# Mutating a nanobody against an ABM domain-containing protein

The target is an ABM domain-containing protein from Bacillales: MSSYVFMALYRPKEGKAEELKRVLEDHVPRLREEGLITSRDTLKLQAADGTLIEIAEWKSKEAMEKAHVTPSIQEIWDRISELAELTNLSSLEEADAMFPNFKPF

The starting nanobody, numbered sequentially along its chain: EVQLLESGGGLVQPGGSLRLSCAASGRTSSIAAIGWFRQAPGKGREFVATILWDEGITYYGDSVKGRFTISRDNSKNTAYLQMNSLRAEDTAVYYCAAGLNYLKLPTKAENFDYWGQGTQVTVSS

Co-folded model of the target and the binder:
Amino acid sequence: MSSYVFMALYRPKEGKAEELKRVLEDHVPRLREEGLITSRDTLKLQAADGTLIEIAEWKSKEAMEKAHVTPSIQEIWDRISELAELTNLSSLEEADAMFPNFKPF
Amino acid sequence: EVQLLESGGGLVQPGGSLRLSCAASGRTSSIAAIGWFRQAPGKGREFVATILWDEGITYYGDSVKGRFTISRDNSKNTAYLQMNSLRAEDTAVYYCAAGLNYLKLPTKAENFDYWGQGTQVTVSS
Repeated sequence: MSSYVFMALYRPKEGKAEELKRVLEDHVPRLREEGLITSRDTLKLQAADGTLIEIAEWKSKEAMEKAHVTPSIQEIWDRISELAELTNLSSLEEADAMFPNFKPF
Repeated sequence: EVQLLESGGGLVQPGGSLRLSCAASGRTSSIAAIGWFRQAPGKGREFVATILWDEGITYYGDSVKGRFTISRDNSKNTAYLQMNSLRAEDTAVYYCAAGLNYLKLPTKAENFDYWGQGTQVTVSS
């Protein structure tokens, strides 16, 4: 089985950035509790436009599939969806930078 | 702003095969998943199959596992549903749908944002 690293980009809805950050404090711990991600350190980054970024490592494609049908994960994903819209890396100004910098959160 | 165009429906004998296509256009870089749902006369909409667009992970309804295969061709922005060993109970209007939110459960119709017009599949001797 091979692992792979994902990058999730969350654009907070108007006025929801702080609440989203609080929900995200629980996201990686819950993924670990369910055994879905490896022990590799994760990163939480904030882009200049306020987009929040999580970088973590799925244990496998099977773990990613299981996440979609795991109730405790779906609960957090529903909360995130209420607070944010998902976006892609190309939407960031940092995508064009030679040395992009992010603030931690 | 995603448009979906279904094709490939028709009349087929029991035990036969049919391949449906779902061509996506518009803001296709926003697509997280393409799914197929079906609705038979007098019944609710039933989940058939979904593919996560970038990852290629697939999900199947229990009634079609082992007989249907969903796939994608990213160069053509098209998803396919290969339907083998068709039965009379597979008769339905088949709809493709696009979901934009990776975090949503990919087997529920309410989690899909854009829908095709539907294509009729009829399995009859």

Every structure and binding outcome here is a prediction, with no experimental measurement behind it.

1. The first variant is I57S, in the binder's CDR2, where isoleucine rests against the helical target residues M64 and E65. Computed binding is essentially unaltered, so the starting design remains the current lead. Serine gives up M64 but hydrogen bonds to E65. Elsewhere on the binder, L52 settles against the target's M64, and Y59 loses its hydrogen bond to the target's H68. These gains and losses seem to cancel.

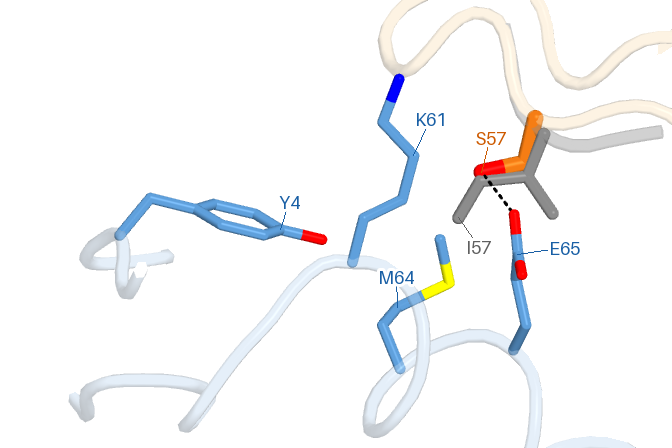
I57S near the target's K61, M64 and E65, with the old side chain gray, the new one orange and target residues blue. These views use one predicted model apiece and draw its polar contacts as dashes; the description keeps to bonds found in a majority of the models.

2. Next is E55K/Y59M/N101Y/L103W. In CDR2, E55 touches the target's M64 and makes a backbone hydrogen bond to K61, while Y59 lies against E65 and hydrogen bonds to H68. In CDR3, N101 hydrogen bonds to the target's S81, and L103 sits among W77, I80 and L86. This binder is predicted to bind far more weakly than the current lead and is dropped. The model cannot place it reliably. Lysine may be repelled by the target's K61, or the larger CDR3 rings may not fit, but no single mutation can be blamed.

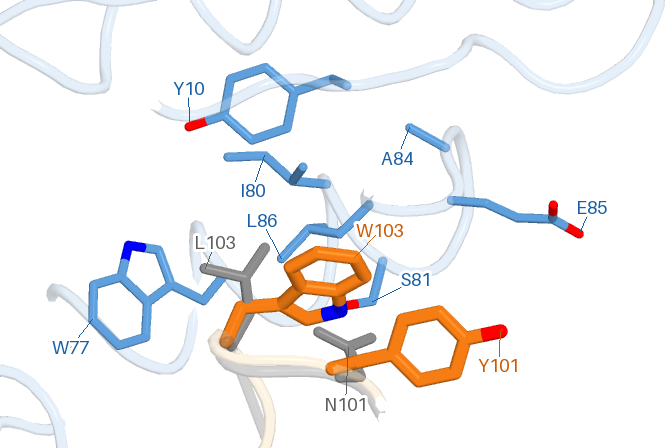
L103W and N101Y overlaid on the lead's pose, near the target's Y10, W77, I80, S81 and L86.

3. S29R changes a CDR1 serine that grazes N88, in a target loop. For this variant, the modelled interface binds about the same, and the lead stays. Arginine reaches the target's S90 as well as N88, but only brushes them, probably too lightly for the extra length and charge to matter.

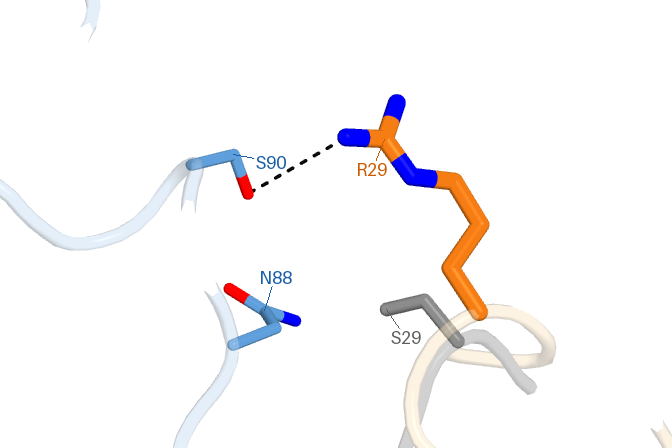
S29R beside the target's N88 and S90.

4. Y59H/Y102E replaces both binder tyrosines that hydrogen bond to the target's H68. Y59 also leans on E65, while Y102, in CDR3, bonds through its backbone and contacts both M64 and H68. The pair is expected to leave the binder holding the target far less tightly, and it is set aside. No dependable binding geometry emerges. Glutamate puts a charge where a ring covered methionine, and histidine has less reach than tyrosine, so either could be responsible.

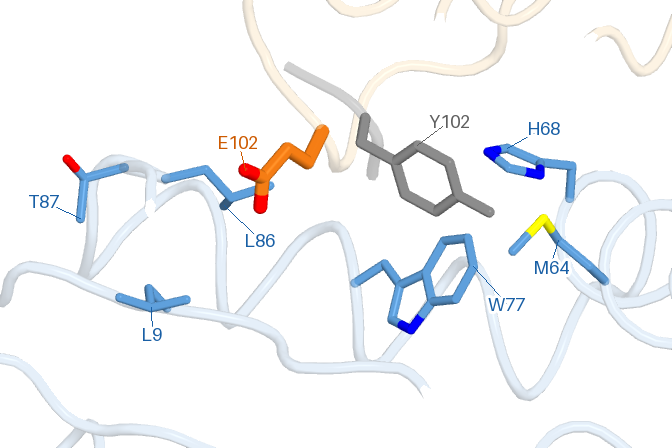
Y102E overlaid on the lead's pose, near the target's M64, H68, W77 and L86.

5. T58D/Y102R/K104R/L105I again changes the ring that meets the target's M64 and H68. The other residues make only glancing contacts with the target: T58 with E65, K104 with H68 and S81, and L105 with H68, V69 and Q74. Computed binding is much weaker, and the lead is unchanged. The variant's position on the target is uncertain. As in variant 4, a charge replaces Y102, which makes that mutation a suspect, though aspartate near the target's E65 could also be unfavorable.

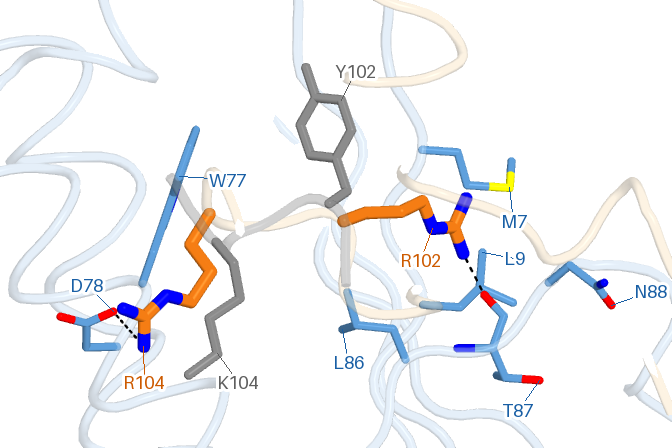
Y102R and K104R with the target's W77, D78, L86 and N88.

6. In L52S/E55I/K104H/P106S, the target's H68 is the common neighbor: P106 rests on it, and L52 and K104 skim it, the latter also reaching S81. E55 meets the target's K61 and M64. This binder is predicted to bind far more weakly than the current lead and is not kept. There is no trustworthy complex to inspect. Serines remove nonpolar surface around the histidine, and losing proline may loosen CDR3, but these remain guesses.

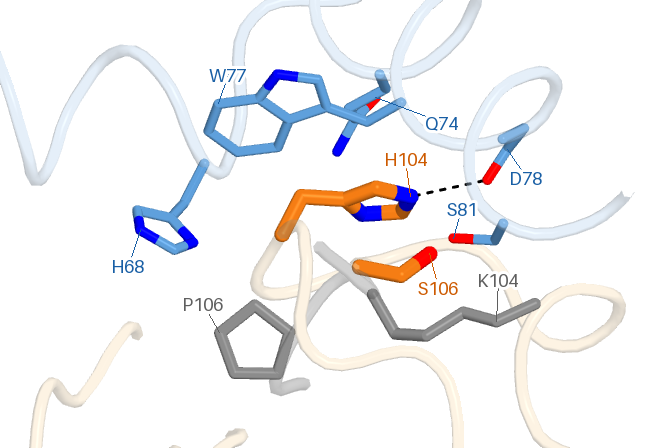
K104H and P106S with the target's H68, Q74, W77, D78 and S81.

7. Y102F removes just the hydroxyl from the binder's ring beside the target's M64 and H68. The modelled interface binds no differently to speak of, so tyrosine stays. Phenylalanine keeps both contacts and the backbone hydrogen bond to H68, and adds contact with the target's W77. The hydroxyl appears dispensable, with the ring and backbone probably doing the work.

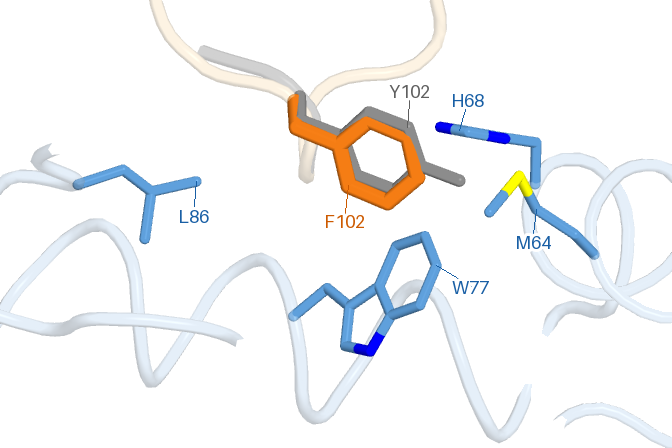
Y102F among the target's M64, H68, W77 and L86.

8. Y59V/L105F shrinks the tyrosine that meets the target's E65 and H68, and enlarges the leucine at the fringe of H68, V69 and Q74. The binder is expected to hold the target far less tightly, and both mutations are discarded. The prediction settles on no clear arrangement. Valine cannot supply the tyrosine's hydrogen bond, and phenylalanine may crowd the target's helices, but the effects cannot be separated.

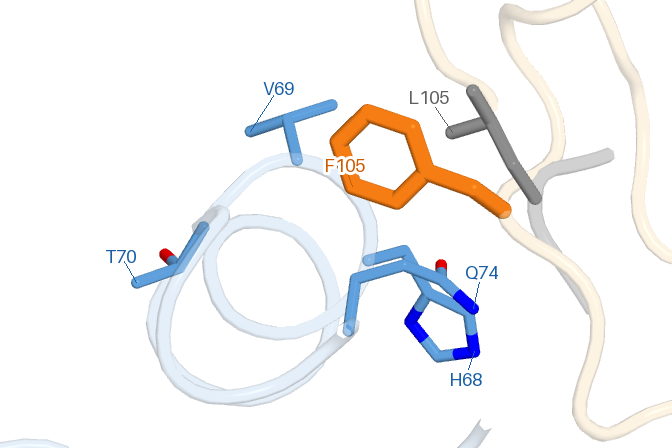
L105F near the target's H68, V69, T70 and Q74.

9. L52W puts a large ring in CDR2, where leucine only brushes the target's H68. Computed binding is tighter, and this variant becomes the current lead. Tryptophan lies against H68, and its broad aromatic face plausibly covers the histidine better. There are costs: the binder's I57 leaves the target's M64, and H68 loses its hydrogen bond with Y59 and its packing with P106. The contacts alone do not show why the trade comes out ahead.

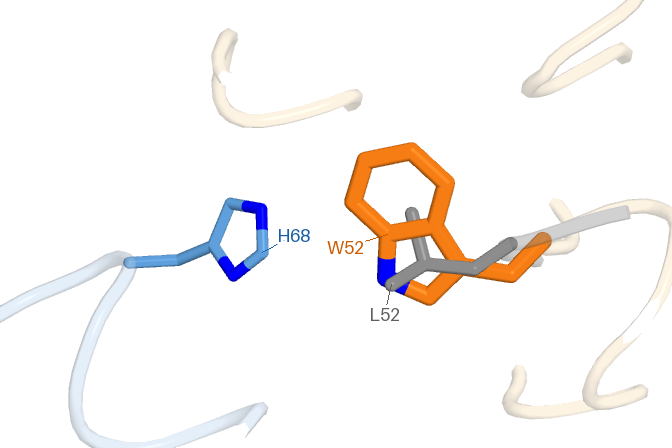
L52W beside the target's H68.

10. E55M/L103Y is built on the W52 design, in which E55 now scarcely reaches the target's K61, and L103 still nestles against W77, I80 and L86. This binder is predicted to bind more strongly than the current lead and replaces it. M55 contacts the target's Y4 and M64, a pairing that suits a flexible, nonpolar side chain. Y103 keeps the leucine's partners and also reaches Y10, on a target strand, touching its ring and hydrogen bonding to it. Both look useful, though their shares of the gain are unknown.

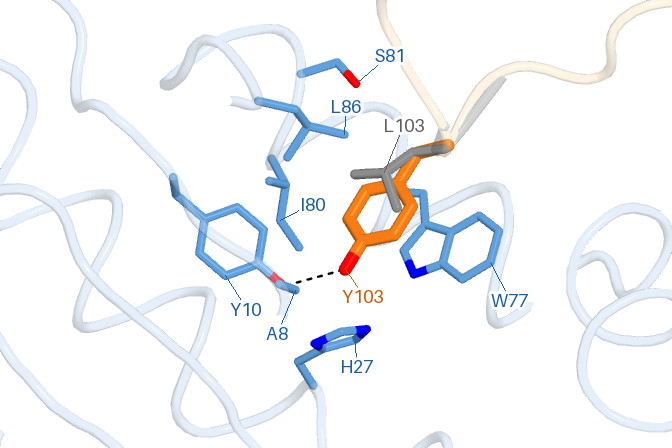
L103Y among the target's Y10, H27, W77, I80 and L86.

11. S30T/L105T alters two peripheral binder residues: S30 grazes the target's N88, and L105 grazes H68 and V69. The modelled interface binds about as well as before, so the lead stands. T30 remains marginal, T105 lightly touches the target's H68 and Q74, and the binder's I57 regains M64. Neither threonine finds a firm partner, which probably explains the small effect.

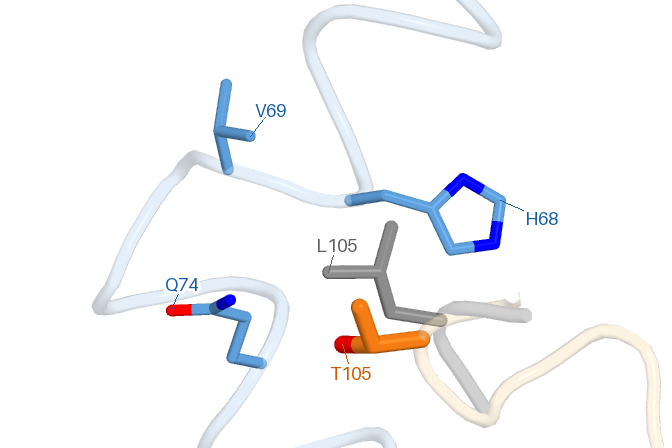
L105T near the target's H68, V69 and Q74.

12. Y103E replaces the binder tyrosine that hydrogen bonds to the target's Y10 and fits against W77, I80 and L86. This mutation is expected to leave the binder holding the target far less tightly, and Y103 is retained. The model no longer finds a convincing placement, and here a single substitution is responsible. The pocket accepts leucine and tyrosine, so the likely problem is burying a charge among largely nonpolar side chains while losing the ring's packing.

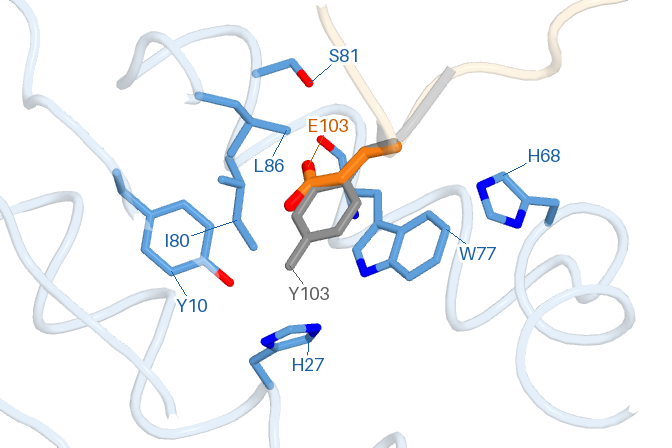
Y103E overlaid on the lead's pose, among the target's Y10, W77, I80 and L86.

13. W52L/M55E/Y103L/F112Y restores three starting residues and changes F112, a CDR3 residue with no steady hold on the target. In the lead, W52 covers the target's H68, M55 meets Y4 and M64, and Y103 fills the pocket by Y10. Computed binding is much weaker, and the lead stays. L103 loses the target's Y10, E55 loses M64 but keeps Y4 and bonds to K61 through the backbone, and L52 only skims M64 and H68. The binder's S29 also loses hydrogen bonds that it makes to N88 in the lead. The original contacts of I57, Y59 and P106 return, apparently without compensating. Since Y112 stays off the interface, the reversions are the likelier cause.

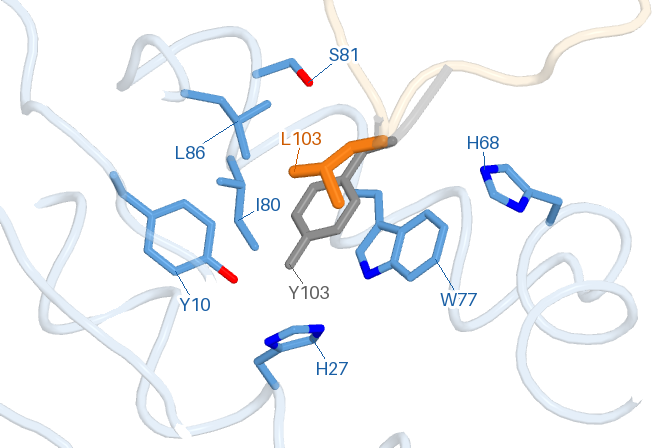
Y103L among the target's Y10, W77, I80 and L86.

14. R27I/Y59F/L100R/L105G touches all three CDRs. R27 sits near a like charge, the target's R11; Y59 in this lead just grazes E65; L100 has no lasting contact; and L105 brushes H68 and V69. This binder is predicted to bind about as strongly as the current lead, which is kept. F59 rests on the target's H68, I57 regains M64, and the possible repulsion is gone. However, S29 loses its hydrogen bonds to the target's N88, and I27, R100 and G105 make no steady contact. The changes may offset one another.

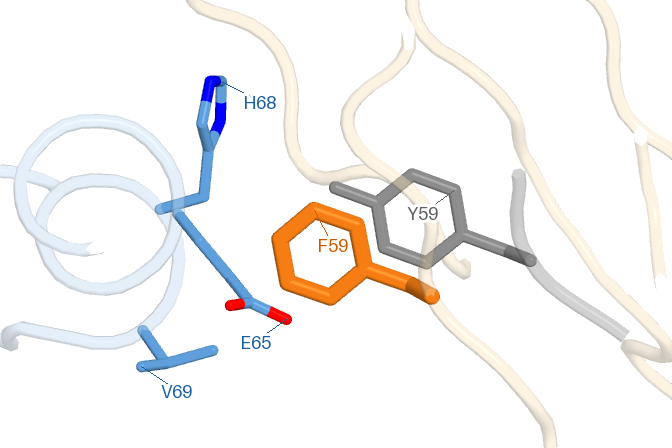
Y59F near the target's E65, H68 and V69.

15. I57L/Y59R/K104I/L105F changes I57, now against the target's K61 and E65, along with three lightly engaged residues. Y59 skims the target's E65, K104 skims H68, D78 and S81, and L105 skims H68 and V69. The modelled interface binds far worse, and the variant is dropped. Its placement is too uncertain to read contacts from. L105F also appears in variant 8, so a rigid, bulky ring may fit poorly there, but both variants also remove the aromatic residue at binder position 59.

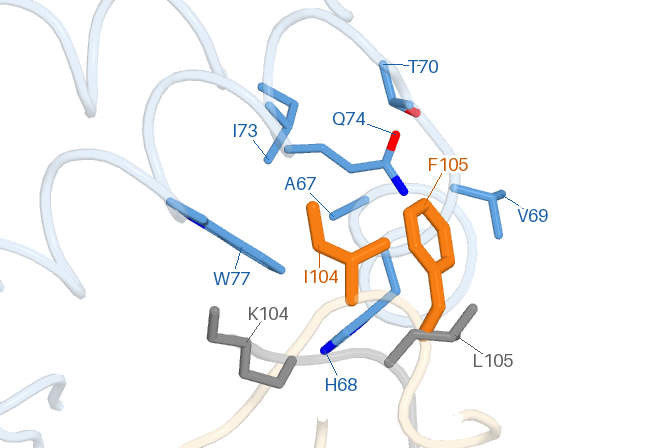
K104I and L105F overlaid on the lead's pose, near the target's H68, V69, Q74 and W77.

16. W52L/L100T/L105R/T107S removes the tryptophan covering the target's H68 and replaces the leucine grazing H68 and V69. L100 and T107, in CDR3, have no steady target contact. These mutations are expected to leave the binder holding the target more tightly, and the variant becomes the lead. R105 lies along the target's Q74 and forms a salt bridge with D78, a partner suited to a long, positive side chain. L52 only brushes H68, but Y59 hydrogen bonds to H68 again and to the backbone of E65. I57 trades the target's K61 for M64, and S29 loses a hydrogen bond to N88. The salt bridge and Y59's bonds plausibly outweigh the losses, although no mutation is tested alone.

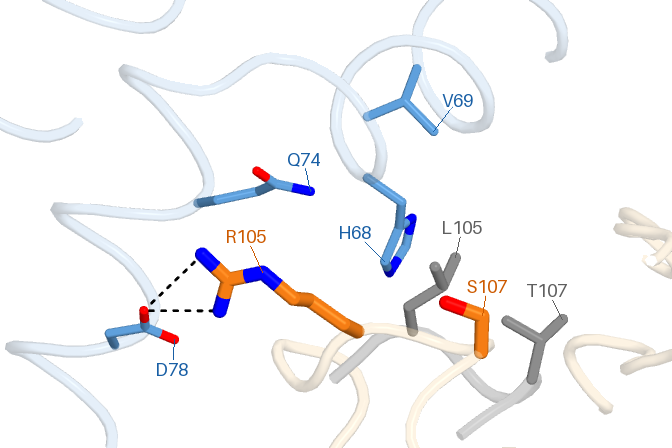
L105R and T107S with the target's H68, V69, Q74 and D78.

The best design overall is variant 16, which carries E55M/L100T/L103Y/L105R/T107S relative to the start: EVQLLESGGGLVQPGGSLRLSCAASGRTSSIAAIGWFRQAPGKGREFVATILWDMGITYYGDSVKGRFTISRDNSKNTAYLQMNSLRAEDTAVYYCAAGTNYYKRPSKAENFDYWGQGTQVTVSS

It is predicted to bind far better than the starting nanobody, with a confidently modelled interface.

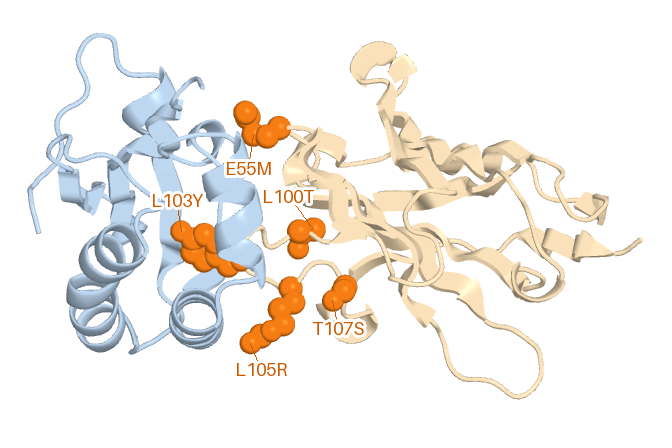
The final complex, with the target pale blue, the binder pale orange and side chains that differ from the start as orange spheres.

The predictions favor a large, uncharged side chain at binder position 103, in the target pocket formed by Y10, W77, I80 and L86. Tyrosine suits it by combining nonpolar packing with a hydrogen bond to Y10. Nearby, the binder's N101 hydrogen bonds to the target's S81, and arginine at binder position 105 reaches Q74 and D78.

Along the target's helical stretch from K61 to H68, the favored design uses methionine at binder position 55 against Y4, K61 and M64, and isoleucine at 57 against M64 and E65, though serine is tolerated at 57. The binder's Y59, Y102 and P106 surround the target's H68. Phenylalanine can serve at 102, and at 59 in one combination. Tryptophan at 52 helps in the starting background, but the best design does without it, and the CDR1 changes tried bring no clear gain.

The clearest thing to avoid is glutamate at binder position 103. Charged residues at 102, phenylalanine at 105 and replacements of Y59 other than phenylalanine also accompany much weaker predicted binding, though always alongside other mutations.